The target was an archaeal DUF371 domain-containing protein.

Target sequence: MEYSFEATGHKNVLSKHKSTFEITTDDTLTLKGDCIIGLNSNVTLNDFPEELRQKIQSDDTKIELLLETPNASDRIIGYGSSELTLDHPSDMVCRKSTFTCSRTLMINADKAAIDLDNDLIKDLSNSTKLKVTIKVDD

Starting minibinder sequence: SLERERRVMARMVFLAQKQGALEDPEIRRRAIEEIRRVAPEAQGMDEDDAIDMMAEEYFKENPEVYQ

A model of the two together, with the target as the first chain:
């Protein structure tokens, strides 16, 4: 199963945070952003198709996240959880930890903001379009 | 009381996170220190998780703040 949505980079994206990365519907990043890599998302967690939501809300579901800009891409592997509510009105957070809250999209991610491809972050820091594709197998 | 202080901190962390203020390293550091003081379970917790836990406490009690 595959689902795609779009966001936008920002000149203040640094992507240096060691434990998470975030995509948000908010349109401002006023200081240097360590974890926020995408703004102006055209969806929230509530907008995800019901079948995708049910798969993400199950323990041990493997999630592949593909991030694409005009000149680069990166792939992150993480997992779902039955504790995820997927109901935050603006923010989507991928975490290396197992912490769950309303903004959590995935846990046990293999990459945080600091681990993302340097060319991807270079594009994002020039306010390029970001395409996000979520793939859930099985 | 410490319980009252925790409620105040939850609101302050929520507002700071929503406004992007925690992007400032010094504001973030001070927030983490206060979170750990008022929420003993946050000692040893990842810093992002601790921040999101505190902000979540306020959001869950006041969901209309995103209206």
């Amino acid at each position: 199963m595959e689902y795609s949505f779009e966001a936008t980079g920002h000149k203040n994206v640094l992507s240096k945070h060691k434990s998470t990365f975030e995509i948000t519907t908010d349109d401002t990043l006023t200081l240097k952003g360590d974890c926020i890599i995408g703004l102006n998302s055209n969806v929230t967690l509530n907008d995800f198709p019901e079948e995708l939501r049910q798969k993400i809300q199950s323990d041990d579901t493997k999630i592949e996240l593909l991030l694409e800009t005009p000149n680069a891409s990166d792939r992150i592997i993480g997992y779902g959880s039955s504790e995820l509510t997927l109901d935050h009105p603006s923010d989507m957070v991928c975490r290396k930890s197992t912490f769950t809250c309303s903004r959590t999209l995935m846990i046990n991610a293999d990459k945080a903001a600091i681990d993302l491809d340097n060319d991807l972050i270079k594009d994002l820091s020039n306010s390029t379009k970001l395409k996000v594709t979520i793939k859930v197998d099985d | 009381s410490l319980e009252r202080e925790r409620r105040v901190m939850a609101r302050m962390v929520f507002l700071a996170q929503k406004q992007g203020a925690l992007e400032d390293p010094e504001i973030r550091r001070r927030a983490i220190e206060e979170i750990r003081r008022v929420a003993p379970e946050a000692q040893g917790m990842d810093e992002d998780d601790a921040i999101d836990m505190m902000a979540e406490e306020y959001f869950k009690e006041n969901p209309e703040v995103y209206q």

All structures and changes in binding described here came from computation, not experiment.

## Variant 1: D52→G and M53→Y

In the binder's third helix, D52 formed salt bridges with target R95 and R103, while M53 rested against target F99. Computed binding fell sharply with these substitutions, and the starting design remained the incumbent. The variant could not be placed reliably on the target. Glycine removes the charge and tends to loosen a helix, though tyrosine's bulk may also have mattered.

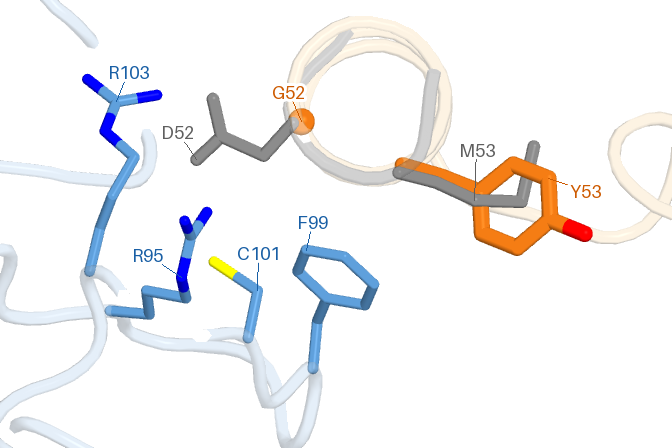
D52→G and M53→Y near target R95, F99 and R103, with old side chains gray, new ones orange and target residues blue. These views use one predicted model apiece and draw its polar contacts as dashes; only those that persist from model to model count as bonds in the text.

## Variant 2: D48→S and E56→D

On the same helix, D48 hydrogen-bonded to target H17 and T20, and E56 lay against target C101 and S102, bonding to the serine's side chain and backbone. Computed binding went up, and this variant became the incumbent. S48 kept only the H17 bond, while D56 retained the C101 contact and S102 bonds. Shorter side chains may have fitted more comfortably, but neither could be credited alone.

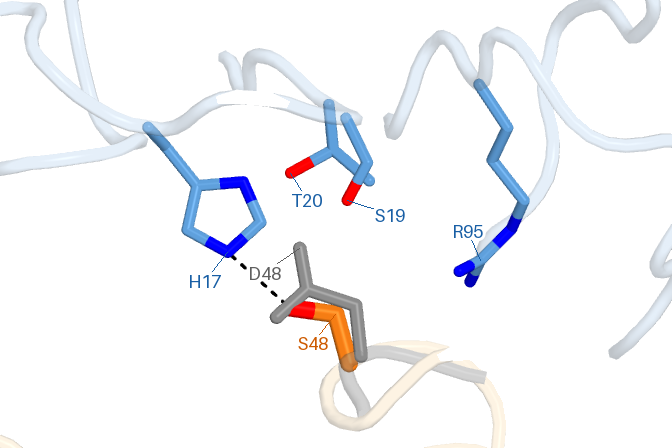
D48→S beside target H17, S19, T20 and R95.

## Variant 3: E23→D and D49→E

Binder loop residue E23 hydrogen-bonded to target T30. D49, in the third helix, paired with target R95, bonded to S97 and touched F99. The calculation strongly disfavored the variant. D23 still reached T30 and now met target K32, but E49 lost the salt bridge, and binder D52 no longer nestled against R95. The charge was unchanged, suggesting that side-chain length mattered beside this arginine.

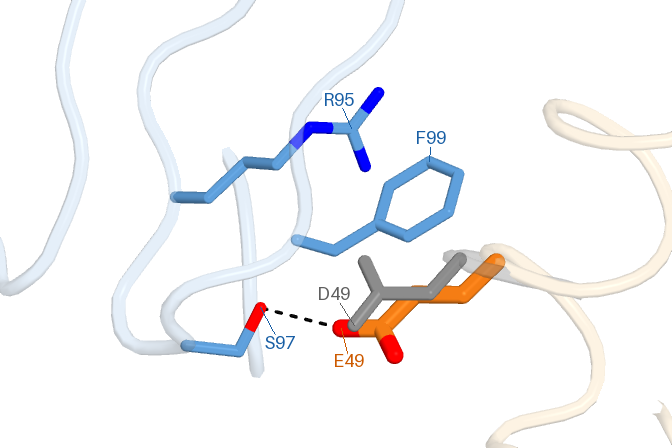
D49→E with target R95, S97 and F99.

## Variant 4: D49→Y and F59→L

D49 was replaced together with F59, which lay farther along the helix against target P89 and S102. Computed binding dropped steeply, and no dependable complex emerged. Tyrosine could not supply the negative charge facing target R95, a plausible cause, although leucine also offered less surface than phenylalanine.

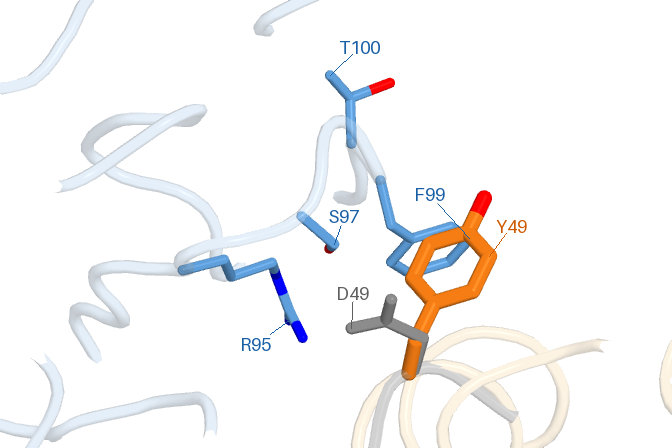
D49→Y, overlaid on the earlier design's pose, near target R95, S97 and F99.

## Variant 5: D49→M and D56→N

These substitutions neutralized the binder aspartates that engaged target R95 and S102, respectively. The result was heavily disfavored by the calculation, with its position on the target uncertain. Methionine might suit target F99 nearby, but probably could not make up for the salt bridge.

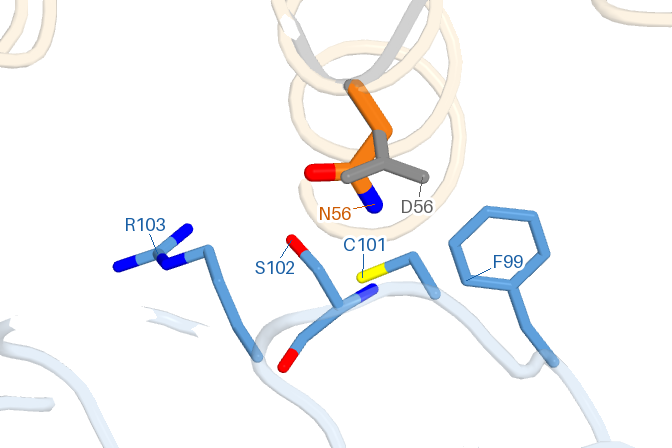
D56→N, superimposed on the earlier pose, beside target C101, S102 and R103.

## Variant 6: Q17→D and D52→S

Q17, in the binder's first helix, only grazed target R103, whereas D52 paired with both R103 and R95. Computed binding went down. D17 gained a salt bridge to R103 but sat near the like-charged target D91. S52 offered just a hydrogen bond to R95, and binder S48 lost its bond to target H17. The new ion pair apparently did not replace an acid set between the arginines.

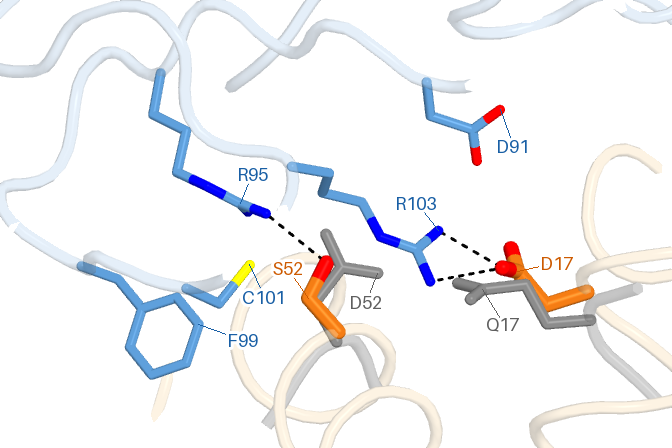
Q17→D and D52→S around target D91, R95 and R103.

## Variant 7: M53→L and D56→F

M53 touched target F99, and D56 hydrogen-bonded to target S102. Replacing both sent computed binding far down. L53 still met F99 and F56 lay against C101 and S102, but the ring could not make the hydrogen bonds. Their loss likely outweighed new contacts from binder E23 and D24 around target K32.

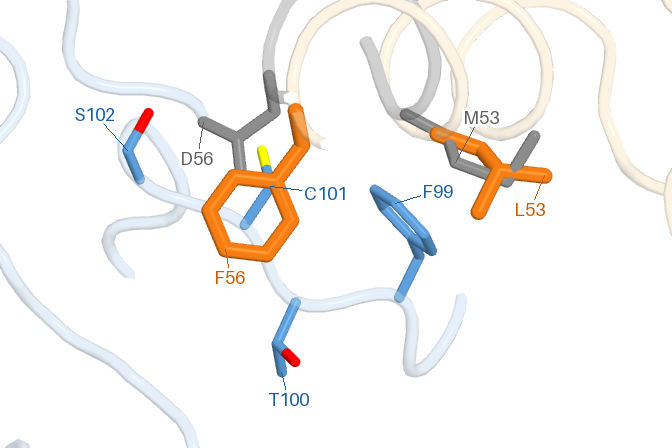
M53→L and D56→F against target F99, C101 and S102.

## Variant 8: D49→Y and D52→W

Aromatic residues replaced the two binder acids that shared target R95. The calculation strongly disfavored this pair and found no trustworthy binding arrangement. Rings can stack against arginine, but here they probably crowded the site while leaving its positive charge unmatched.

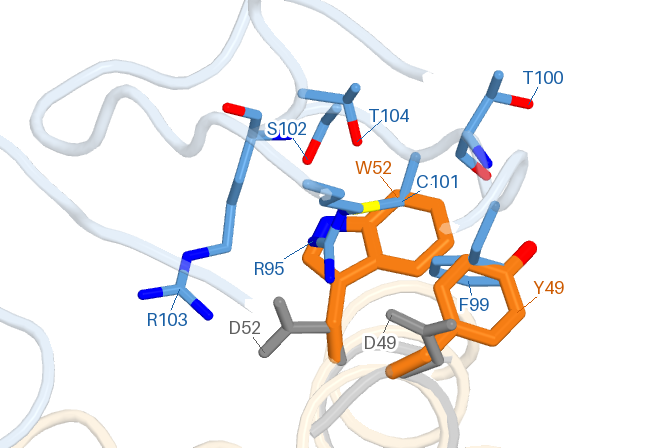
D49→Y and D52→W, laid onto the earlier pose, among target R95, F99, C101 and R103.

## Variant 9: M53→F and D56→N

The binder residues facing target F99 and S102 were changed again, and computed binding declined greatly. F53 kept the F99 contact, while N56 bonded to the S102 side chain but not its backbone. Binder D52 traded close contact with R103 for target F99 and C101, and S48 lost its bond to target H17. Asparagine may have been a poorer partner for the backbone than aspartate, or the ring may have displaced the helix.

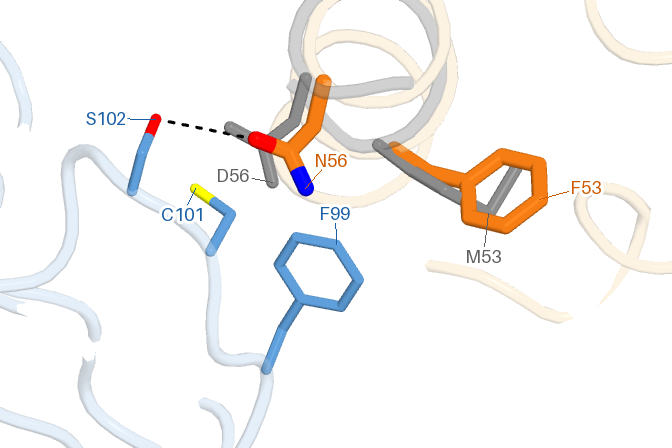
M53→F and D56→N next to target F99, C101 and S102.

## Variant 10: D46→T and Y66→A

In the loop before the third helix, D46 hydrogen-bonded to target S19. Near the binder's C-terminus, Y66 bonded to target H88 and covered H88 and P89. A large fall in computed binding followed. T46 and A66 merely brushed S19 and P89, and binder S48 lost its bond to target H17. Binder M45 gained contact with target F99, apparently too little to offset these losses.

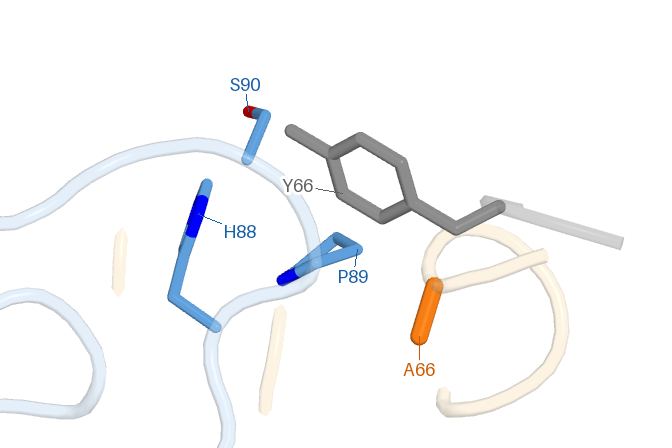
Y66→A near target H88, P89 and S90.

## Variant 11: M53→I and D56→F

Isoleucine replaced the methionine against target F99, and phenylalanine replaced the aspartate bonded to target S102. This combination was strongly disfavored by the calculation. I53 preserved the F99 contact, but F56 made no lasting contact, and binder D52 sat less snugly against target R95 and R103. Losing the S102 bonds may have unsettled the neighboring interactions.

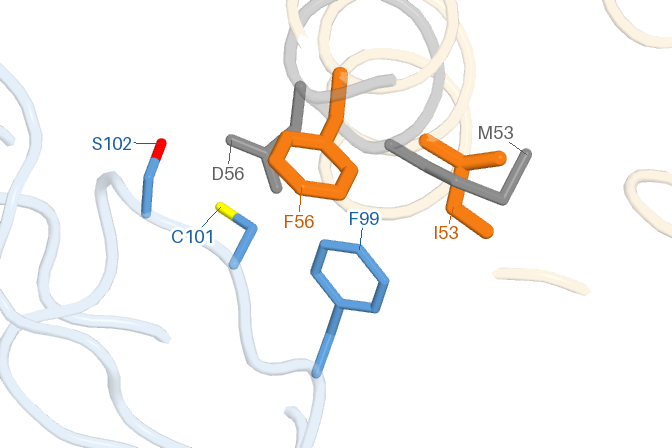
M53→I and D56→F with target F99, C101 and S102.

## Variant 12: D49→N and Y66→L

D49 supplied a salt bridge to target R95, and Y66 a hydrogen bond to target H88. With both substituted, computed binding plunged and the binder's placement became unreliable. Asparagine nearly matches aspartate in shape, hinting that charge mattered at 49, although losing the tyrosine could also have been responsible.

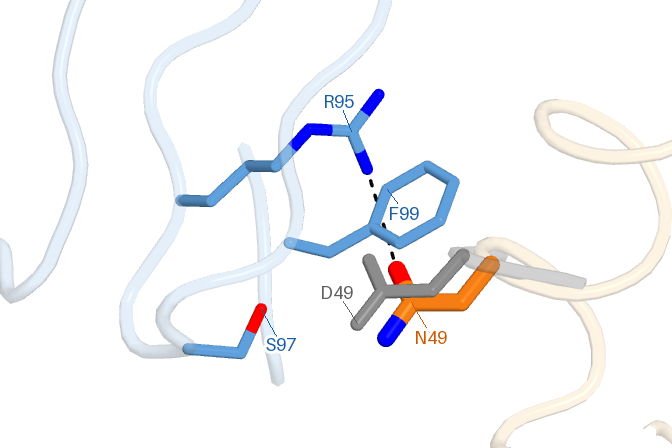
D49→N beside target R95, S97 and F99.

## Variant 13: D46→G and D56→E

D46 bonded to target S19, while D56, here returned to its starting identity, bonded to target S102. Computed binding went down substantially. The binder shifted on the target and G46 lost contact, yet E56 kept the S102 bonds. Since glutamate had also made those bonds in the starting design, the missing S19 bond or a more flexible loop was a plausible cause.

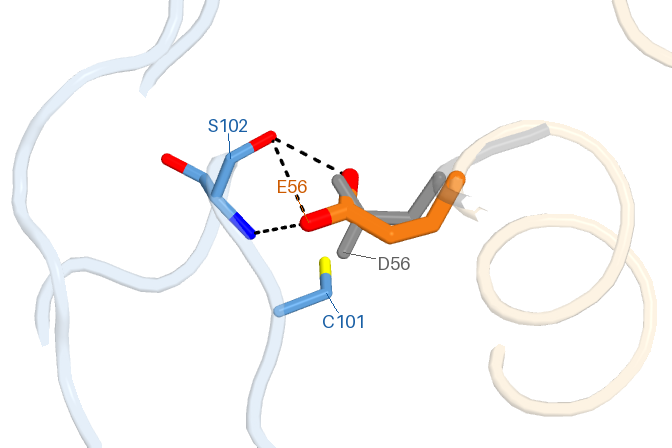
D56→E alongside target C101 and S102.

## Variant 14: Q17→N and D52→E

Q17, at the fringe of target R103, was shortened, and D52, between target R95 and R103, was lengthened. The calculation disfavored the variant by a wide margin. N17 lost contact, while E52 kept both salt bridges but leaned on target F99 instead of the arginines. Binder D46 also lost its bond to target S19. The longer acid may have preserved the pairing at the expense of the surrounding fit.

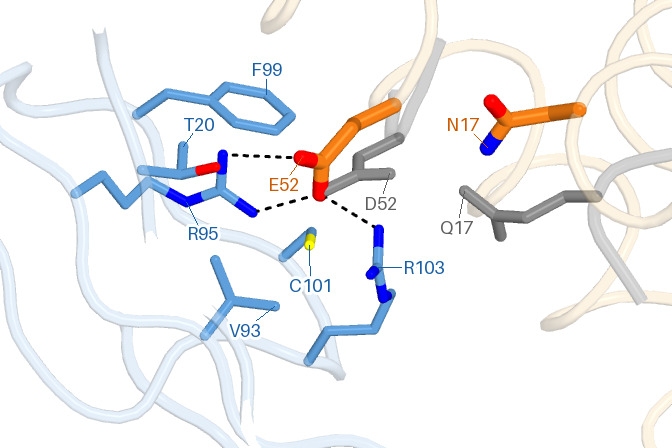
Q17→N and D52→E near target R95, F99 and R103.

## Variant 15: D52→F and M53→W

Large rings replaced the binder acid facing target R95 and R103 and the methionine facing F99. Computed binding was much lower, and the modelled complex was too uncertain to interpret. Lost charge pairing and added bulk were both likely liabilities.

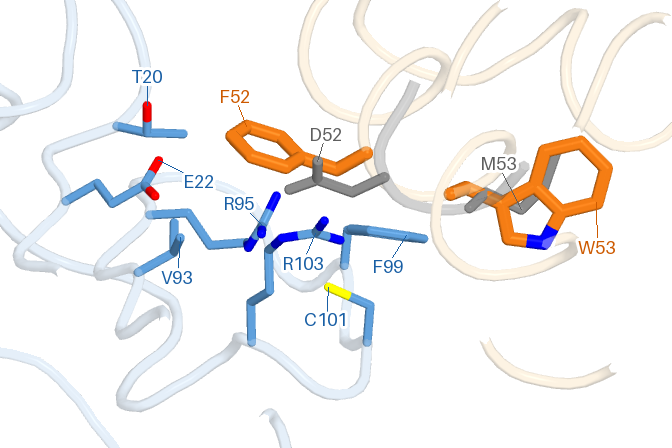
D52→F and M53→W among target R95, F99, C101 and R103.

## Variant 16: Q17→N and E23→F

Q17 made glancing contact with target R103, and E23 bonded to the side chain and backbone of target T30. This variant was disfavored by the calculation. N17 stayed marginal, F23 settled against target K32 and G33, and binder D24 gained a salt bridge to K32. These gains apparently did not repay the T30 hydrogen bonds.

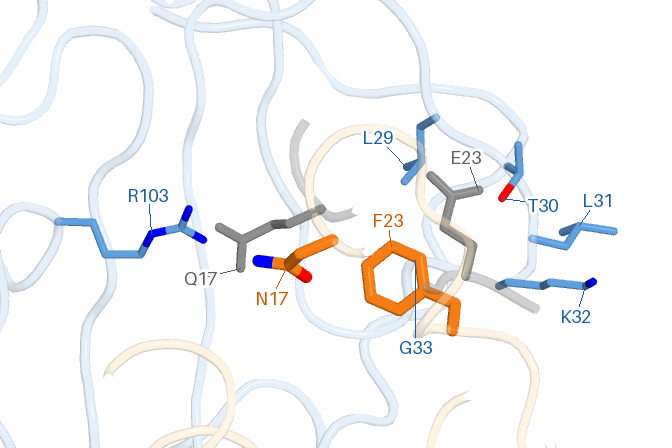
Q17→N and E23→F, with target T30, K32, G33 and R103.

## Variant 17: Q17→R and I32→M

Q17 lay just within reach of target R103, while I32, in the binder's second helix, had no persistent contact with the target. Computed binding rose, and both substitutions were carried into a new incumbent.

R17 rested against R103 despite their like charges, and M32 remained off the interface. Binder E23 gained contact with target T30 and G33, and binder D24 paired with target K32. Binder S48 lost its bond to target H17, and F59 its contact with target P89. Arginines can stack, and the loop may have seated better, but the contacts did not settle which substitution helped.

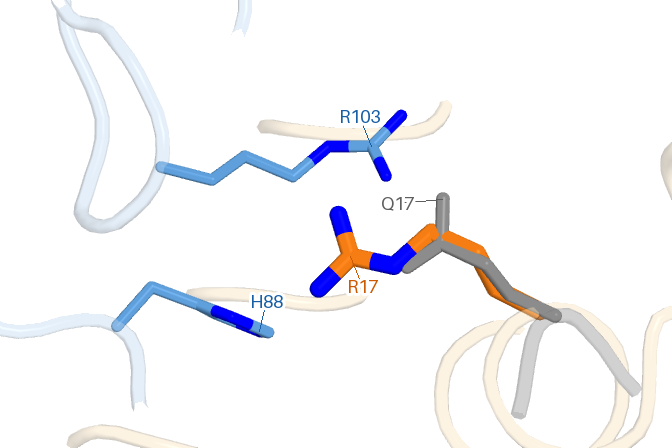
Q17→R beside target H88 and R103.

## Variant 18: P25→Y and D49→I

P25, in the binder's second helix, skimmed target K32 and D34, while D49 still engaged target R95, S97 and F99. Computed binding fell far below the incumbent's. Y25 made no stable contact, I49 retained only F99, and binder E23 lost its bond to the backbone of target T30. Hydrophobic contact at 49 seemed a poor replacement for the polar interactions, though removing the proline may also have disturbed the adjoining loop.

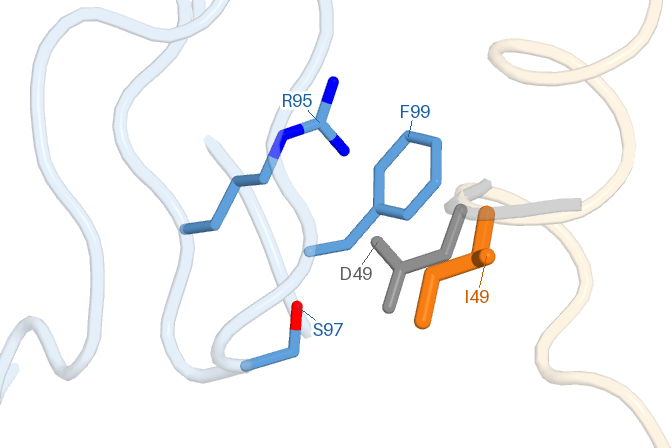
D49→I with target R95, S97 and F99.

## Variant 19: D24→E and R28→E

Binder loop residue D24 formed a salt bridge with target K32, and R28, in the second helix, formed one with target D34. The substitutions lowered computed binding. E24 kept its salt bridge but lay less closely against K32, E28 lost contact, and binder E23 again lost its backbone bond to target T30. Reversing the charge opposite D34 was a likely contributor.

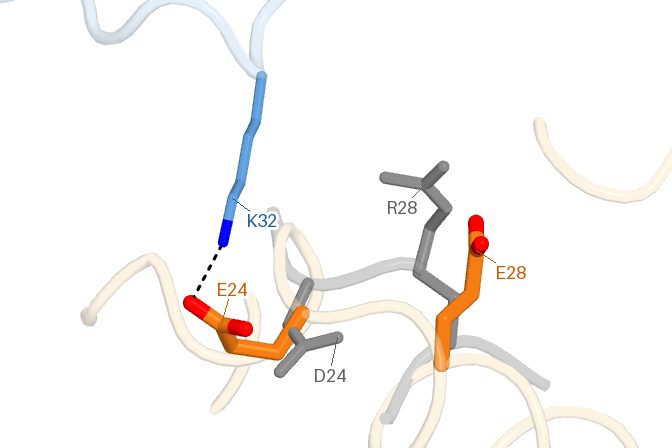
D24→E and R28→E near target K32, with the old binder laid onto the new pose.

## The resulting design

Variant 17 was the best overall, carrying Q17→R, I32→M, D48→S and E56→D. Its modelled interface was confident, and its computed binding was far above that of the starting design.

Final sequence: SLERERRVMARMVFLARKQGALEDPEIRRRAMEEIRRVAPEAQGMDESDAIDMMADEYFKENPEVYQ

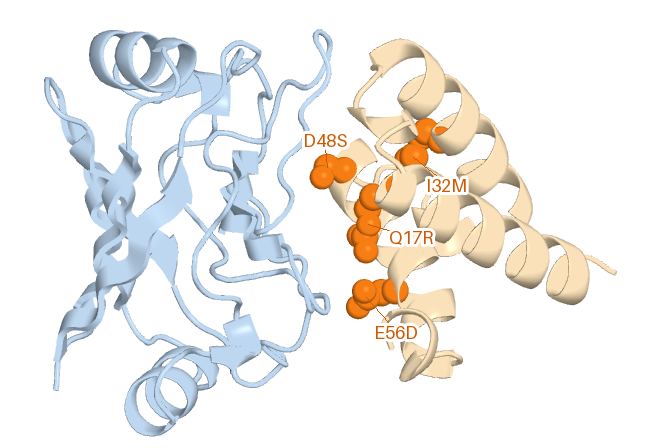
The final complex, with the target pale blue, the binder pale orange and side chains that differ from the start shown as orange spheres.

## What the predictions favored

Substitutions always came in pairs, so preferences at individual positions remained inferences. The clearest was for short acids along the binder's third helix: D49 facing target R95 and S97, D52 between R95 and R103, and D56 bonding to the side chain and backbone of S102. Variants that put neutral residues, aromatic rings or even glutamate in place of these aspartates were all disfavored.

Binder M45 and M53 provided flexible hydrophobic contact with target F99. No alternative at 53 was favored, but each accompanied a change at 52 or 56, leaving its own effect unknown.

Around this core, the predictions favored keeping hydrogen-bonding side chains at binder E23, D46 and Y66, opposite target T30, S19 and H88. They also favored complementary charges, with binder D24 facing target K32 and binder R28 facing target D34. Gains came with a small polar residue at binder position 48 and an arginine at 17, each alongside another substitution. Above all, the predictions argued against trading the central salt bridges and hydrogen bonds for hydrophobic bulk.